The binder covers a patch of Terminal flower 1, a seed-plant protein, where a short helix near the N-terminus, a strand and several loops meet beside an arginine-rich C-terminal tail. The surface mixes nonpolar side chains, glycines and charged groups.

Target sequence: MAKVSDPLVVGRVIGDVIESFSPTVKMTVTYNSNVKDIKSNSSQGQSLKQVYNGHELFPSAVTMKPKVEVHGGDMRSFFTLIMTDPDVPGPSDPYLREHLHWIVTDIPGTTDASFGREVVNYEMPRPNIGIHRFVFLLFKQNRRETVITVPSSRDRFSTRKFAEENELGLPVAAVFFNAQRETAARRR

The design is a helical minibinder of 63 residues, which starts as: MTKSEIEKAIAELGSSDADYDQYMELYQIVFSSGDEELFDQYMKLYAEFEKEVIEEEKEEEEQ

Computed backbone of the complex, before any changes:
């Protein structure tokens, strides 16, 4: 009788960022954290950090954009990737919710974000106040070049409104990680 | 951990001089439980901790 709610519900990604949805595509988000491997004798594979719901990553591990793989659809399906932080400037009073970190459009199914069009450049997470959620959202496009609007600001971005304006519907995949300000005491 | 044990851990953290790392550690336990009520309790505690840290940082800047 172990009852475990959806991690996206528990973590309030459903609610704060998006509506409830049915996942139809598997999305894998992987960061290459070479900085931490400088002190080890391995600079390959072992520095790769896959994003799992609710897990913590250090800001130093996420300075460069990750590989975002789309396991589903086919080469004629196109996807939009959005990365946001709903916890700006901090999670207890997020009056700038959401801060937009990345938008990549026209990602062909069965490929990864590097095959898409980067509409909003990756901005590395720099959480200052509290523990922030960094949310990756994948939407299936109706056609190539469905996304026609570019946000004028990264702050007070609305994933819901953006998806509605660009006819993206509900997400087909989502995952998030947590991060907080990195201090010298936490760098081990 | 049982729900009761997690509730006790939340209470103990709130009455201690914990730091962000200790809050993140408990976050993982509470989040992994899948219990939305426990998560709400944790987030209330976290919000109070965050407020205290912000106030302390403001006072240090004013010194």
């Amino acid at each position: 009788m172990a009852k475990v709610s959806d991690p996206l519900v528990v973590g309030r990604v459903i609610g704060d960022v998006i509506e409830s949805f049915s996942p139809t595509v598997k999305m894998t988000v992987t960061y290459n954290s070479n900085v931490k491997d400088i002190k080890s004798n391995s600079s390959q594979g072992q520095s790769l950090k896959q994003v799992y719901n609710g897990h913590e990553l250090f800001p130093s591990a996420v300075t460069m954009k990750p590989k975002v793989e789309v396991h589903g659809g086919d080469m004629r399906s196109f996807f939009t990737l959005i990365m946001t932080d709903p916890d700006v400037p901090g999670p207890s009073d997020p009056y700038l919710r959401e801060h937009l970190h990345w938008i990549v459009t026209d990602i062909p199914g069965t490929t990864d974000a590097s095959f898409g069009r980067e509409v909003v450049n990756y901005e590395m997470p720099r959480p200052n106040i509290g523990i922030h959620r960094f949310v990756f959202l994948l939407f299936k496009q109706n056609r190539r070049e469905t996304v026609i609007t570019v946000p004028s600001s990264r702050d007070r971005f609305s994933t819901r409104k953006f998806a509605e304006e660009n006819e993206l519907g509900l997400p087909v995949a989502a995952v998030f990680f947590n991060a907080q300000r990195e201090t010298a005491a936490r760098r081990r | 951990m049982t729900k009761s044990e997690i509730e006790k851990a939340i209470a103990e953290l709130g009455s201690s001089d914990a730091d962000y790392d200790q809050y993140m550690e408990l976050y993982q336990i509470v989040f992994s439980s899948g219990d939305e009520e426990l998560f709400d309790q944790y987030m209330k505690l976290y919000a109070e901790f965050e407020k205290e840290v912000i106030e302390e940082e403001k006072e240090e800047e004013e010194q």

All structures here are computer models, and every effect on binding is a prediction from evaluating their interfaces, not a measurement. Each step edits the best design so far, called the template, and is compared with it.

## Step 1: positions 4, 13 and 55

S4->E/L13->Q/E55->K is predicted to strengthen binding. The starting design has no reliable placement on the target, whereas this variant does. Yet none of the new residues, E4 and Q13 in helix 1 or K55 in helix 3, touches the target steadily. The benefit may be indirect and cannot be assigned to any one edit. All three enter the template.

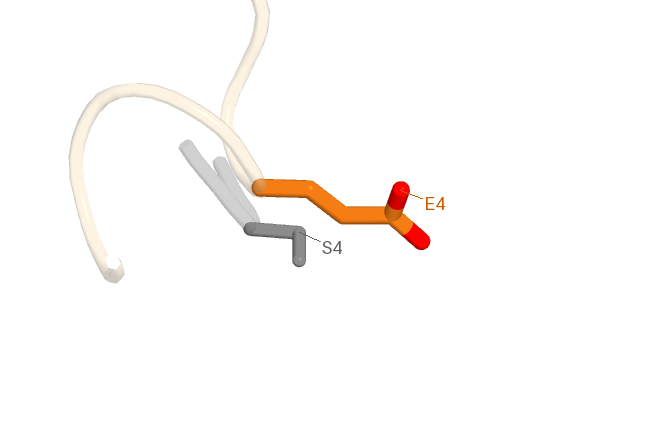
The binder's S4->E, with no target residue near enough to draw; close-ups show old side chains in gray, new ones in orange and target residues in blue. The close-ups each come from a single predicted structure, whose polar contacts are dashed; a bond that most other predictions lack is treated as absent in the text.

## Step 2: position 24

M24->H, in helix 2, is predicted to weaken binding sharply. The methionine rests against the target's E56 and I131; with histidine, the binder has no dependable pose. A flexible, nonpolar chain probably fits beside the isoleucine better than a rigid, polar ring. M24 stays.

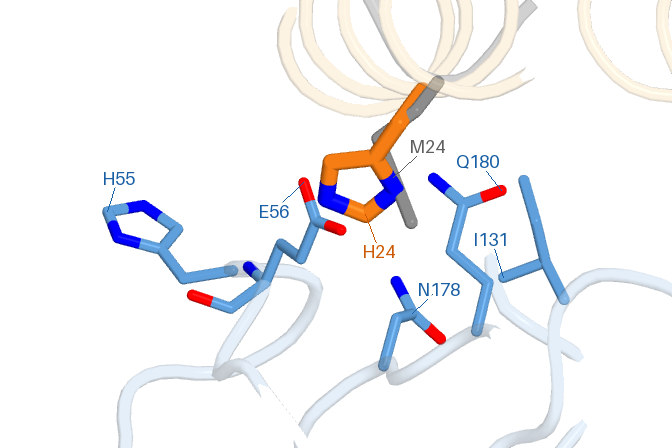
M24->H beside the target's H55, E56, I131, N178 and Q180.

## Step 3: positions 40, 50 and 56

A large loss of binding is predicted for D40->E/E50->V/E56->D, all in helix 3. In the template, D40 and E56 form salt bridges with the target's R12 and R188, respectively, while E50 lies against the target's P91 and I129 and hydrogen-bonds to its S92. The variant cannot be placed with confidence. Valine cannot make that side-chain hydrogen bond, and the other edits alter the reach of an acid. Any could be responsible, and none is kept.

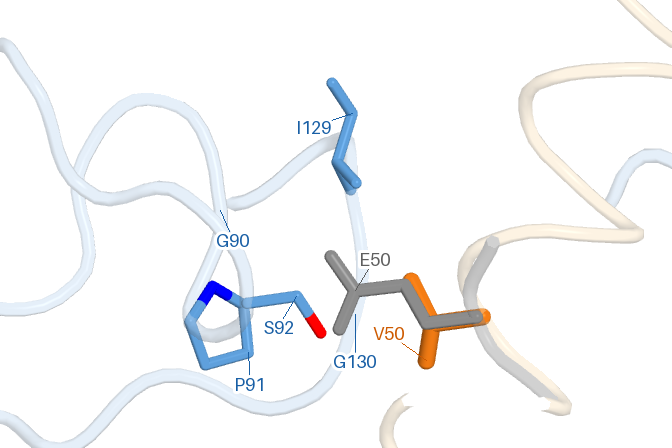
E50->V, with the variant laid onto the earlier design's pose, near the target's G90, P91, S92, I129 and G130.

## Step 4: position 21

With D21->G, predicted binding is far weaker. The aspartate only grazes the target's Q180, so its contacts hardly explain why the model no longer settles on a pose. Glycine may loosen this early part of helix 2, and the aspartate is retained.

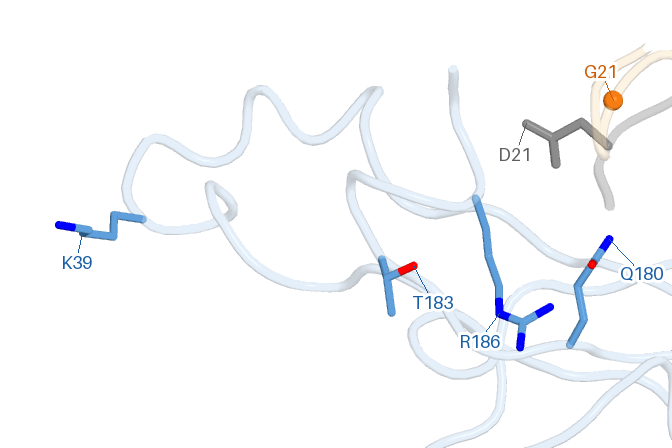
D21->G near the target's K39, Q180, T183 and R186.

## Step 5: position 31

F31->A is predicted to weaken binding greatly. From helix 2, the phenylalanine nestles among the target's P7, V10, G11, N53, G54 and F176. Glycines leave room for a ring to approach the backbone, and the nonpolar neighbors can shield it from water. Alanine is probably too small to fill this space, and no convincing pose remains. The template keeps F31.

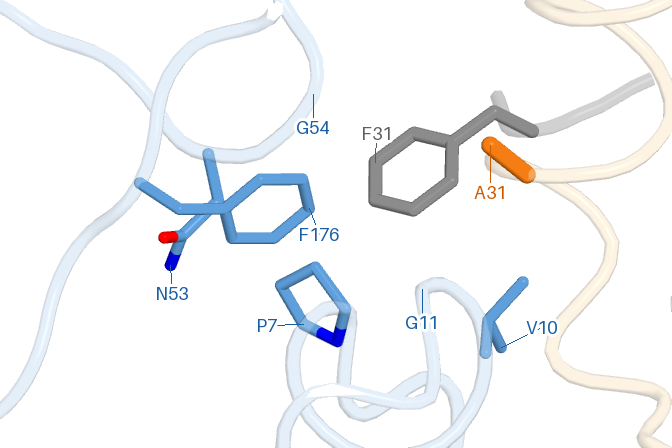
F31->A among the target's P7, V10, G11, N53, G54 and F176.

## Step 6: position 21

D21->E is predicted to weaken binding. Glutamate still brushes the target's Q180 and now also its T183. Helix 2 gains contacts elsewhere, but the binder's Y20 leaves the target's G130, and G34 and E36 lose contacts with the target's S5. Since glycine also fares poorly, aspartate's size and charge together may help seat the helix. It stays.

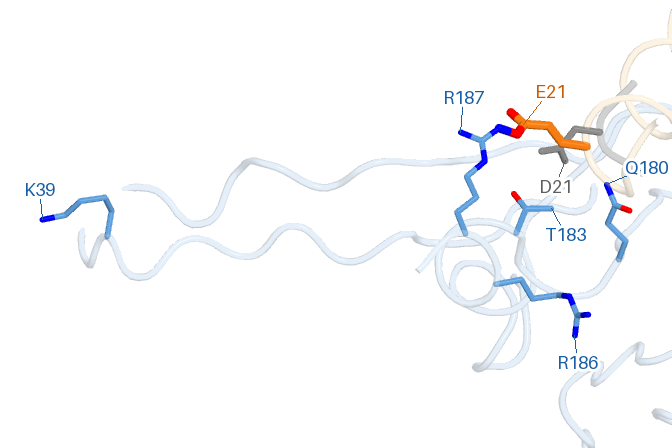
D21->E near the target's K39, Q180, T183, R186 and R187.

## Step 7: position 36

Weaker binding is also predicted for E36->Q, early in helix 3. The glutamate hydrogen-bonds to the target's S5 and lies against its S5, V9 and V10. Glutamine retains only V10, adding a hydrogen bond to its backbone. The charged group seems the better partner for the serine hydroxyl, and E36 is kept.

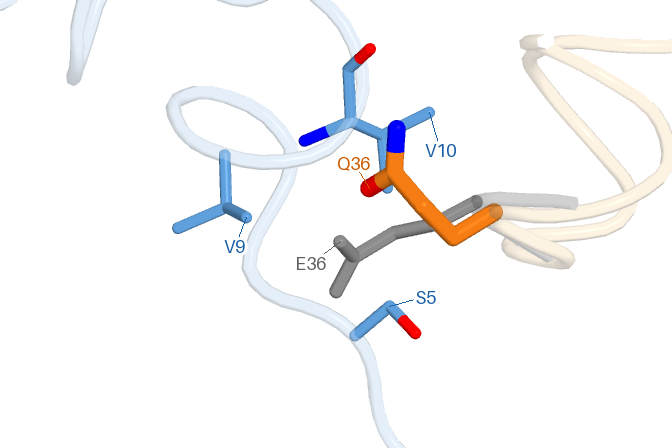
E36->Q beside the target's S5, V9 and V10.

## Step 8: position 46

Y46->N, in helix 3, leaves predicted binding about the same. Tyrosine leans on the target's P91 and I131 and hydrogen-bonds to the I131 backbone; asparagine scarcely reaches either. The binder's Y20 and M24 gain contacts with the target's Q180, which may compensate for this and for hydrogen bonds lost at the target's S5. A well-connected residue can thus be replaceable, although the template keeps Y46.

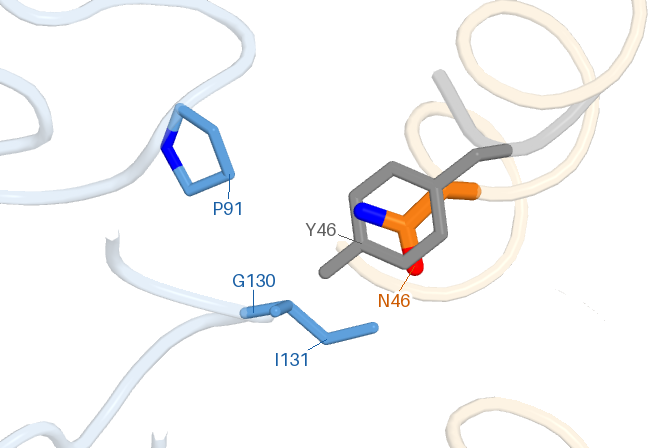
Y46->N near the target's P91, G130 and I131.

## Step 9: position 19

D19->E is predicted to weaken binding severely. The aspartate, in the loop before helix 2, has no steady target contact, yet the variant lacks a trustworthy pose. The contacts offer no explanation. Aspartate often caps the start of a helix, a job glutamate does less well, so the cause may lie within the binder. D19 remains.

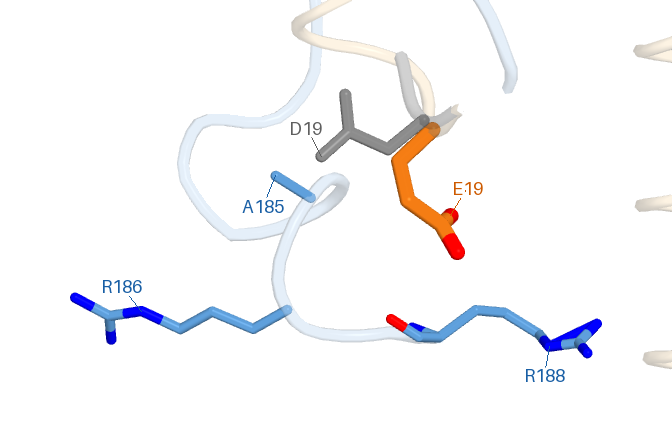
D19->E near the target's A185, R186 and R188.

## Step 10: positions 27, 36 and 57

For Y27->E/E36->L/E57->I, the prediction is much weaker binding. In the template, Y27 of helix 2 rests on and hydrogen-bonds to the target's N178, E36 hydrogen-bonds to the target's S5, and E57 of helix 3 forms salt bridges with the target's R181 and R187. The edits remove a ring and replace those acids with nonpolar chains, and no reliable pose emerges. Their effects cannot be separated, and all are dropped.

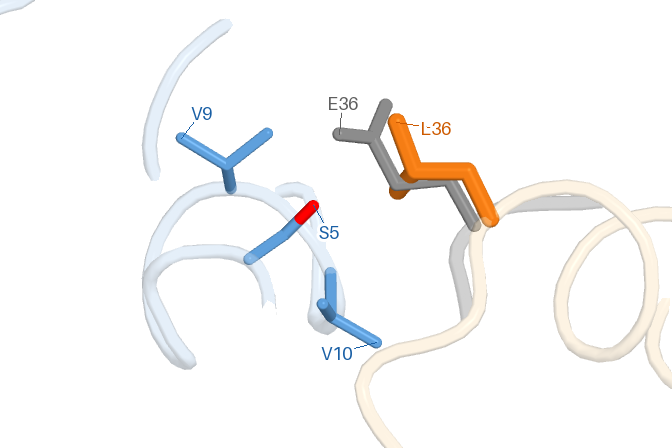
E36->L, with the variant laid onto the earlier design's pose, near the target's S5, V9 and V10.

## Step 11: position 9

A9->L, in helix 1, is predicted to strengthen binding greatly. Neither side chain touches the target steadily. Elsewhere, the binder's Y20 gains packing on the target's I131, and M24 on the target's N178. The gain comes although E57 loses its salt bridge to the target's R181 and D21 approaches the like-charged target E56. Leucine may improve packing within the binder and so adjust helix 2. L9 joins the template.

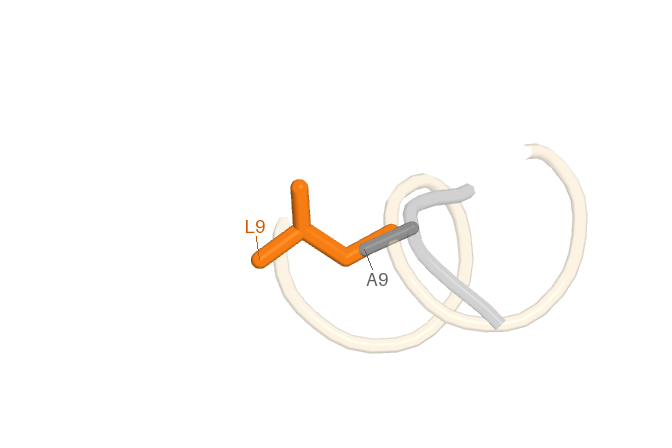
A9->L, with no target residue near enough to draw.

## Step 12: position 47

A47->I, in helix 3, is predicted to strengthen binding. Alanine only skims the target's S92, while isoleucine sits against it, plausibly filling a gap. Farther away, the binder's D17 gains a salt bridge and Y20 a backbone hydrogen bond with the target's R188, and D21 hydrogen-bonds to the target's T183. I47 is carried forward.

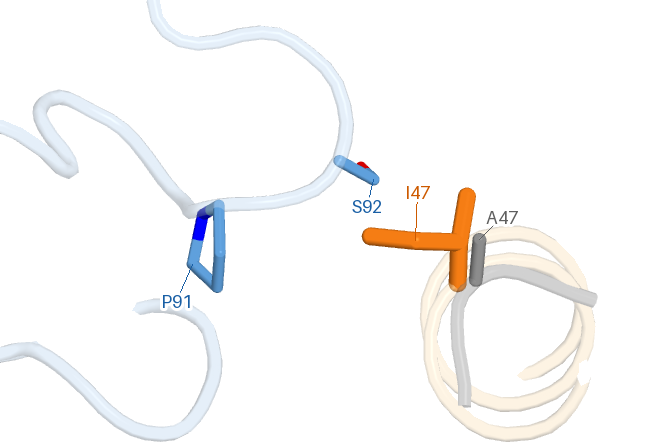
A47->I beside the target's P91 and S92.

## Step 13: position 19

Predicted binding falls steeply with D19->Y. In the present template, the aspartate lies against the target's R188; tyrosine rests on the target's R187 instead. The binder's A18 loses its backbone hydrogen bond to R188, and Y20 leaves the target's I131. As with glutamate, a larger residue may disturb the loop leading into helix 2. The edit is discarded.

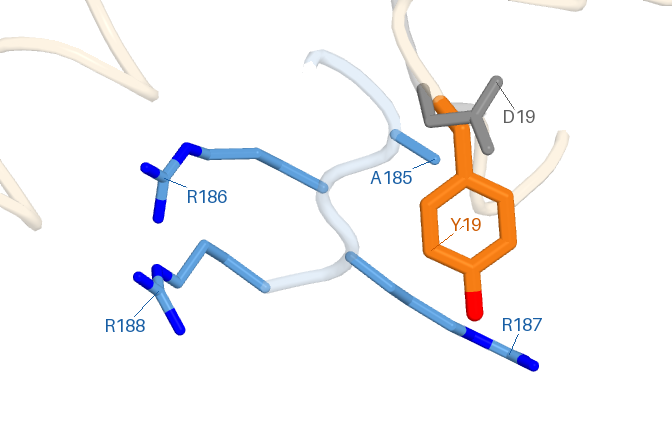
D19->Y near the target's A185, R186, R187 and R188.

## Step 14: positions 19, 52 and 60

D19->E/E52->P/E60->Q is predicted to weaken binding heavily. In the template, D19 and, faintly, E52 touch the target's R188, while E60 forms a salt bridge with the target's R187. None of the replacements keeps a steady contact, and the binder's D17 and A18 also release R188. Proline may distort helix 3, glutamine lacks the charge, and D19->E was unfavorable alone on an earlier template, so each could contribute. The template is unchanged.

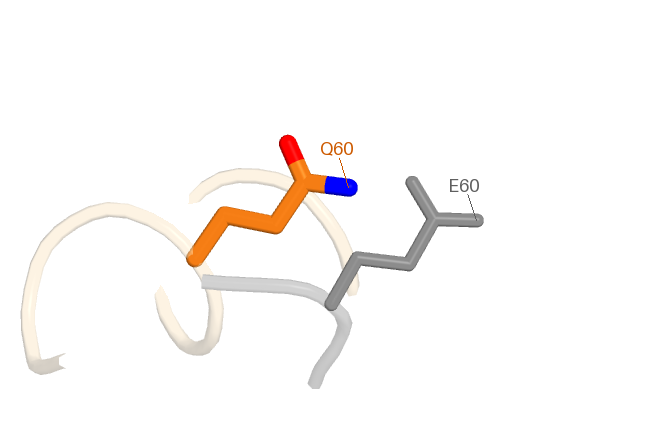
E60->Q, with the old binder laid onto the new pose and no target residue near enough to draw.

## Step 15: position 34

G34->I, in the loop between helices 2 and 3, is predicted to weaken binding. Glycine forms a backbone-to-backbone hydrogen bond with the target's S5. Isoleucine trades this for packing on the target's S5 and P7, while the binder's D17, A18 and D19 lose contacts with the target's R188. A branched side chain may strain the turn and shift the binder. Glycine stays.

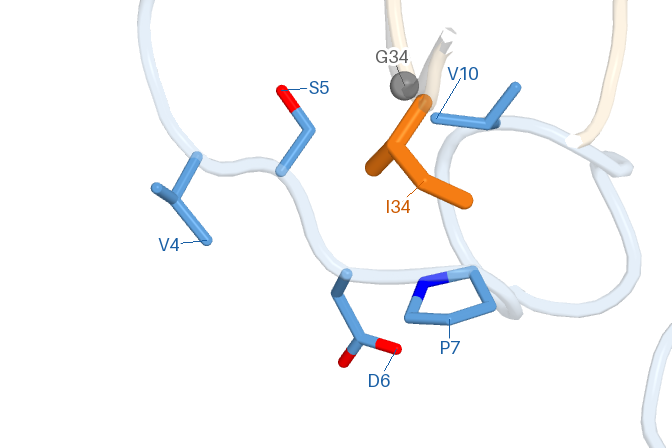
G34->I near the target's V4, S5, D6, P7 and V10.

## Step 16: positions 36, 39 and 54

E36->A/F39->H/I54->S, all in helix 3, brings a large predicted drop in binding. Alanine gives up the glutamate's contacts with the target's S5 and V9. Histidine still meets the target's V10 and G11, adding a hydrogen bond to the V10 backbone, but loses phenylalanine's contact with the target's R12. Serine hardly reaches the target's I129, where isoleucine packed. Reduced packing may explain the result, though no edit is isolated, and none is kept.

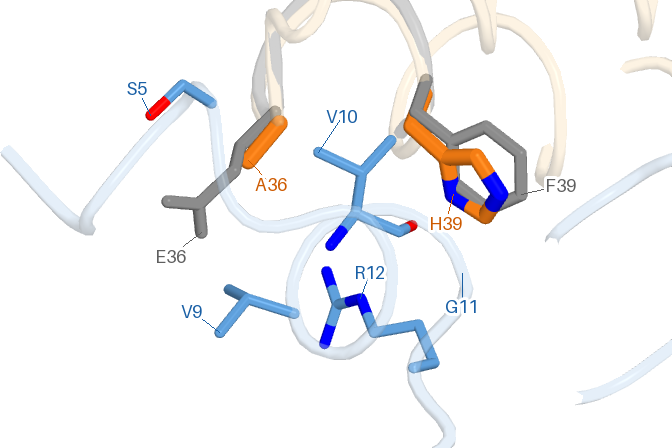
F39->H/E36->A near the target's S5, V9, V10, G11 and R12.

## What the target favors

The best design comes from step 12 and carries S4->E/A9->L/L13->Q/A47->I/E55->K. It has a confidently modeled interface and is predicted to bind far more strongly than the start.

Final sequence: MTKEEIEKLIAEQGSSDADYDQYMELYQIVFSSGDEELFDQYMKLYIEFEKEVIKEEKEEEEQ

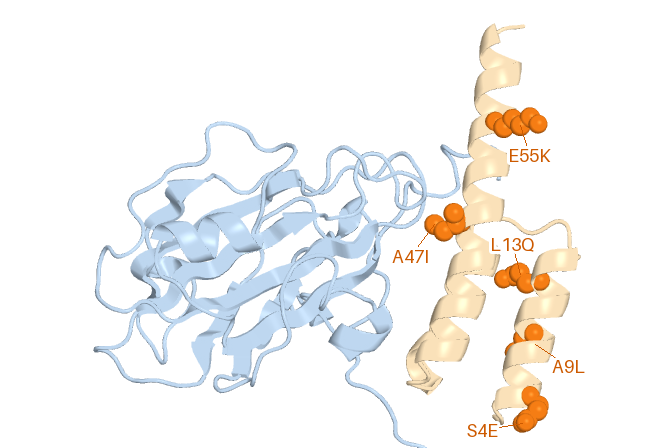
The final complex, with the target in pale blue, the binder in pale orange and side chains that differ from the start as orange spheres.

The predictions favor nonpolar packing from helix 2: a large ring at binder position 31, against the target's N-terminal helix and F176, and methionine at 24, beside the target's I131. They also favor isoleucine over alanine at 47, against the target's S92, and leucine at 9, away from the interface. The binder's Y27, F39, E50 and I54 extend the contact surface, but were changed only in groups. Y46 appears replaceable.

Toward the target's tail, the modeled interface is acidic. The binder's D17 and E56 pair with the target's R188, D21 with its R186, and E60 with its R187. Aspartate is preferred over the alternatives tried at 19 and 21. At the other end, the target's S5 is best served by the binder's G34 and E36.

The predictions argue against shrinking F31, making M24 polar, neutralizing E36, or enlarging D19 or G34. Even aspartate to glutamate can be costly, so side-chain length deserves as much attention as charge.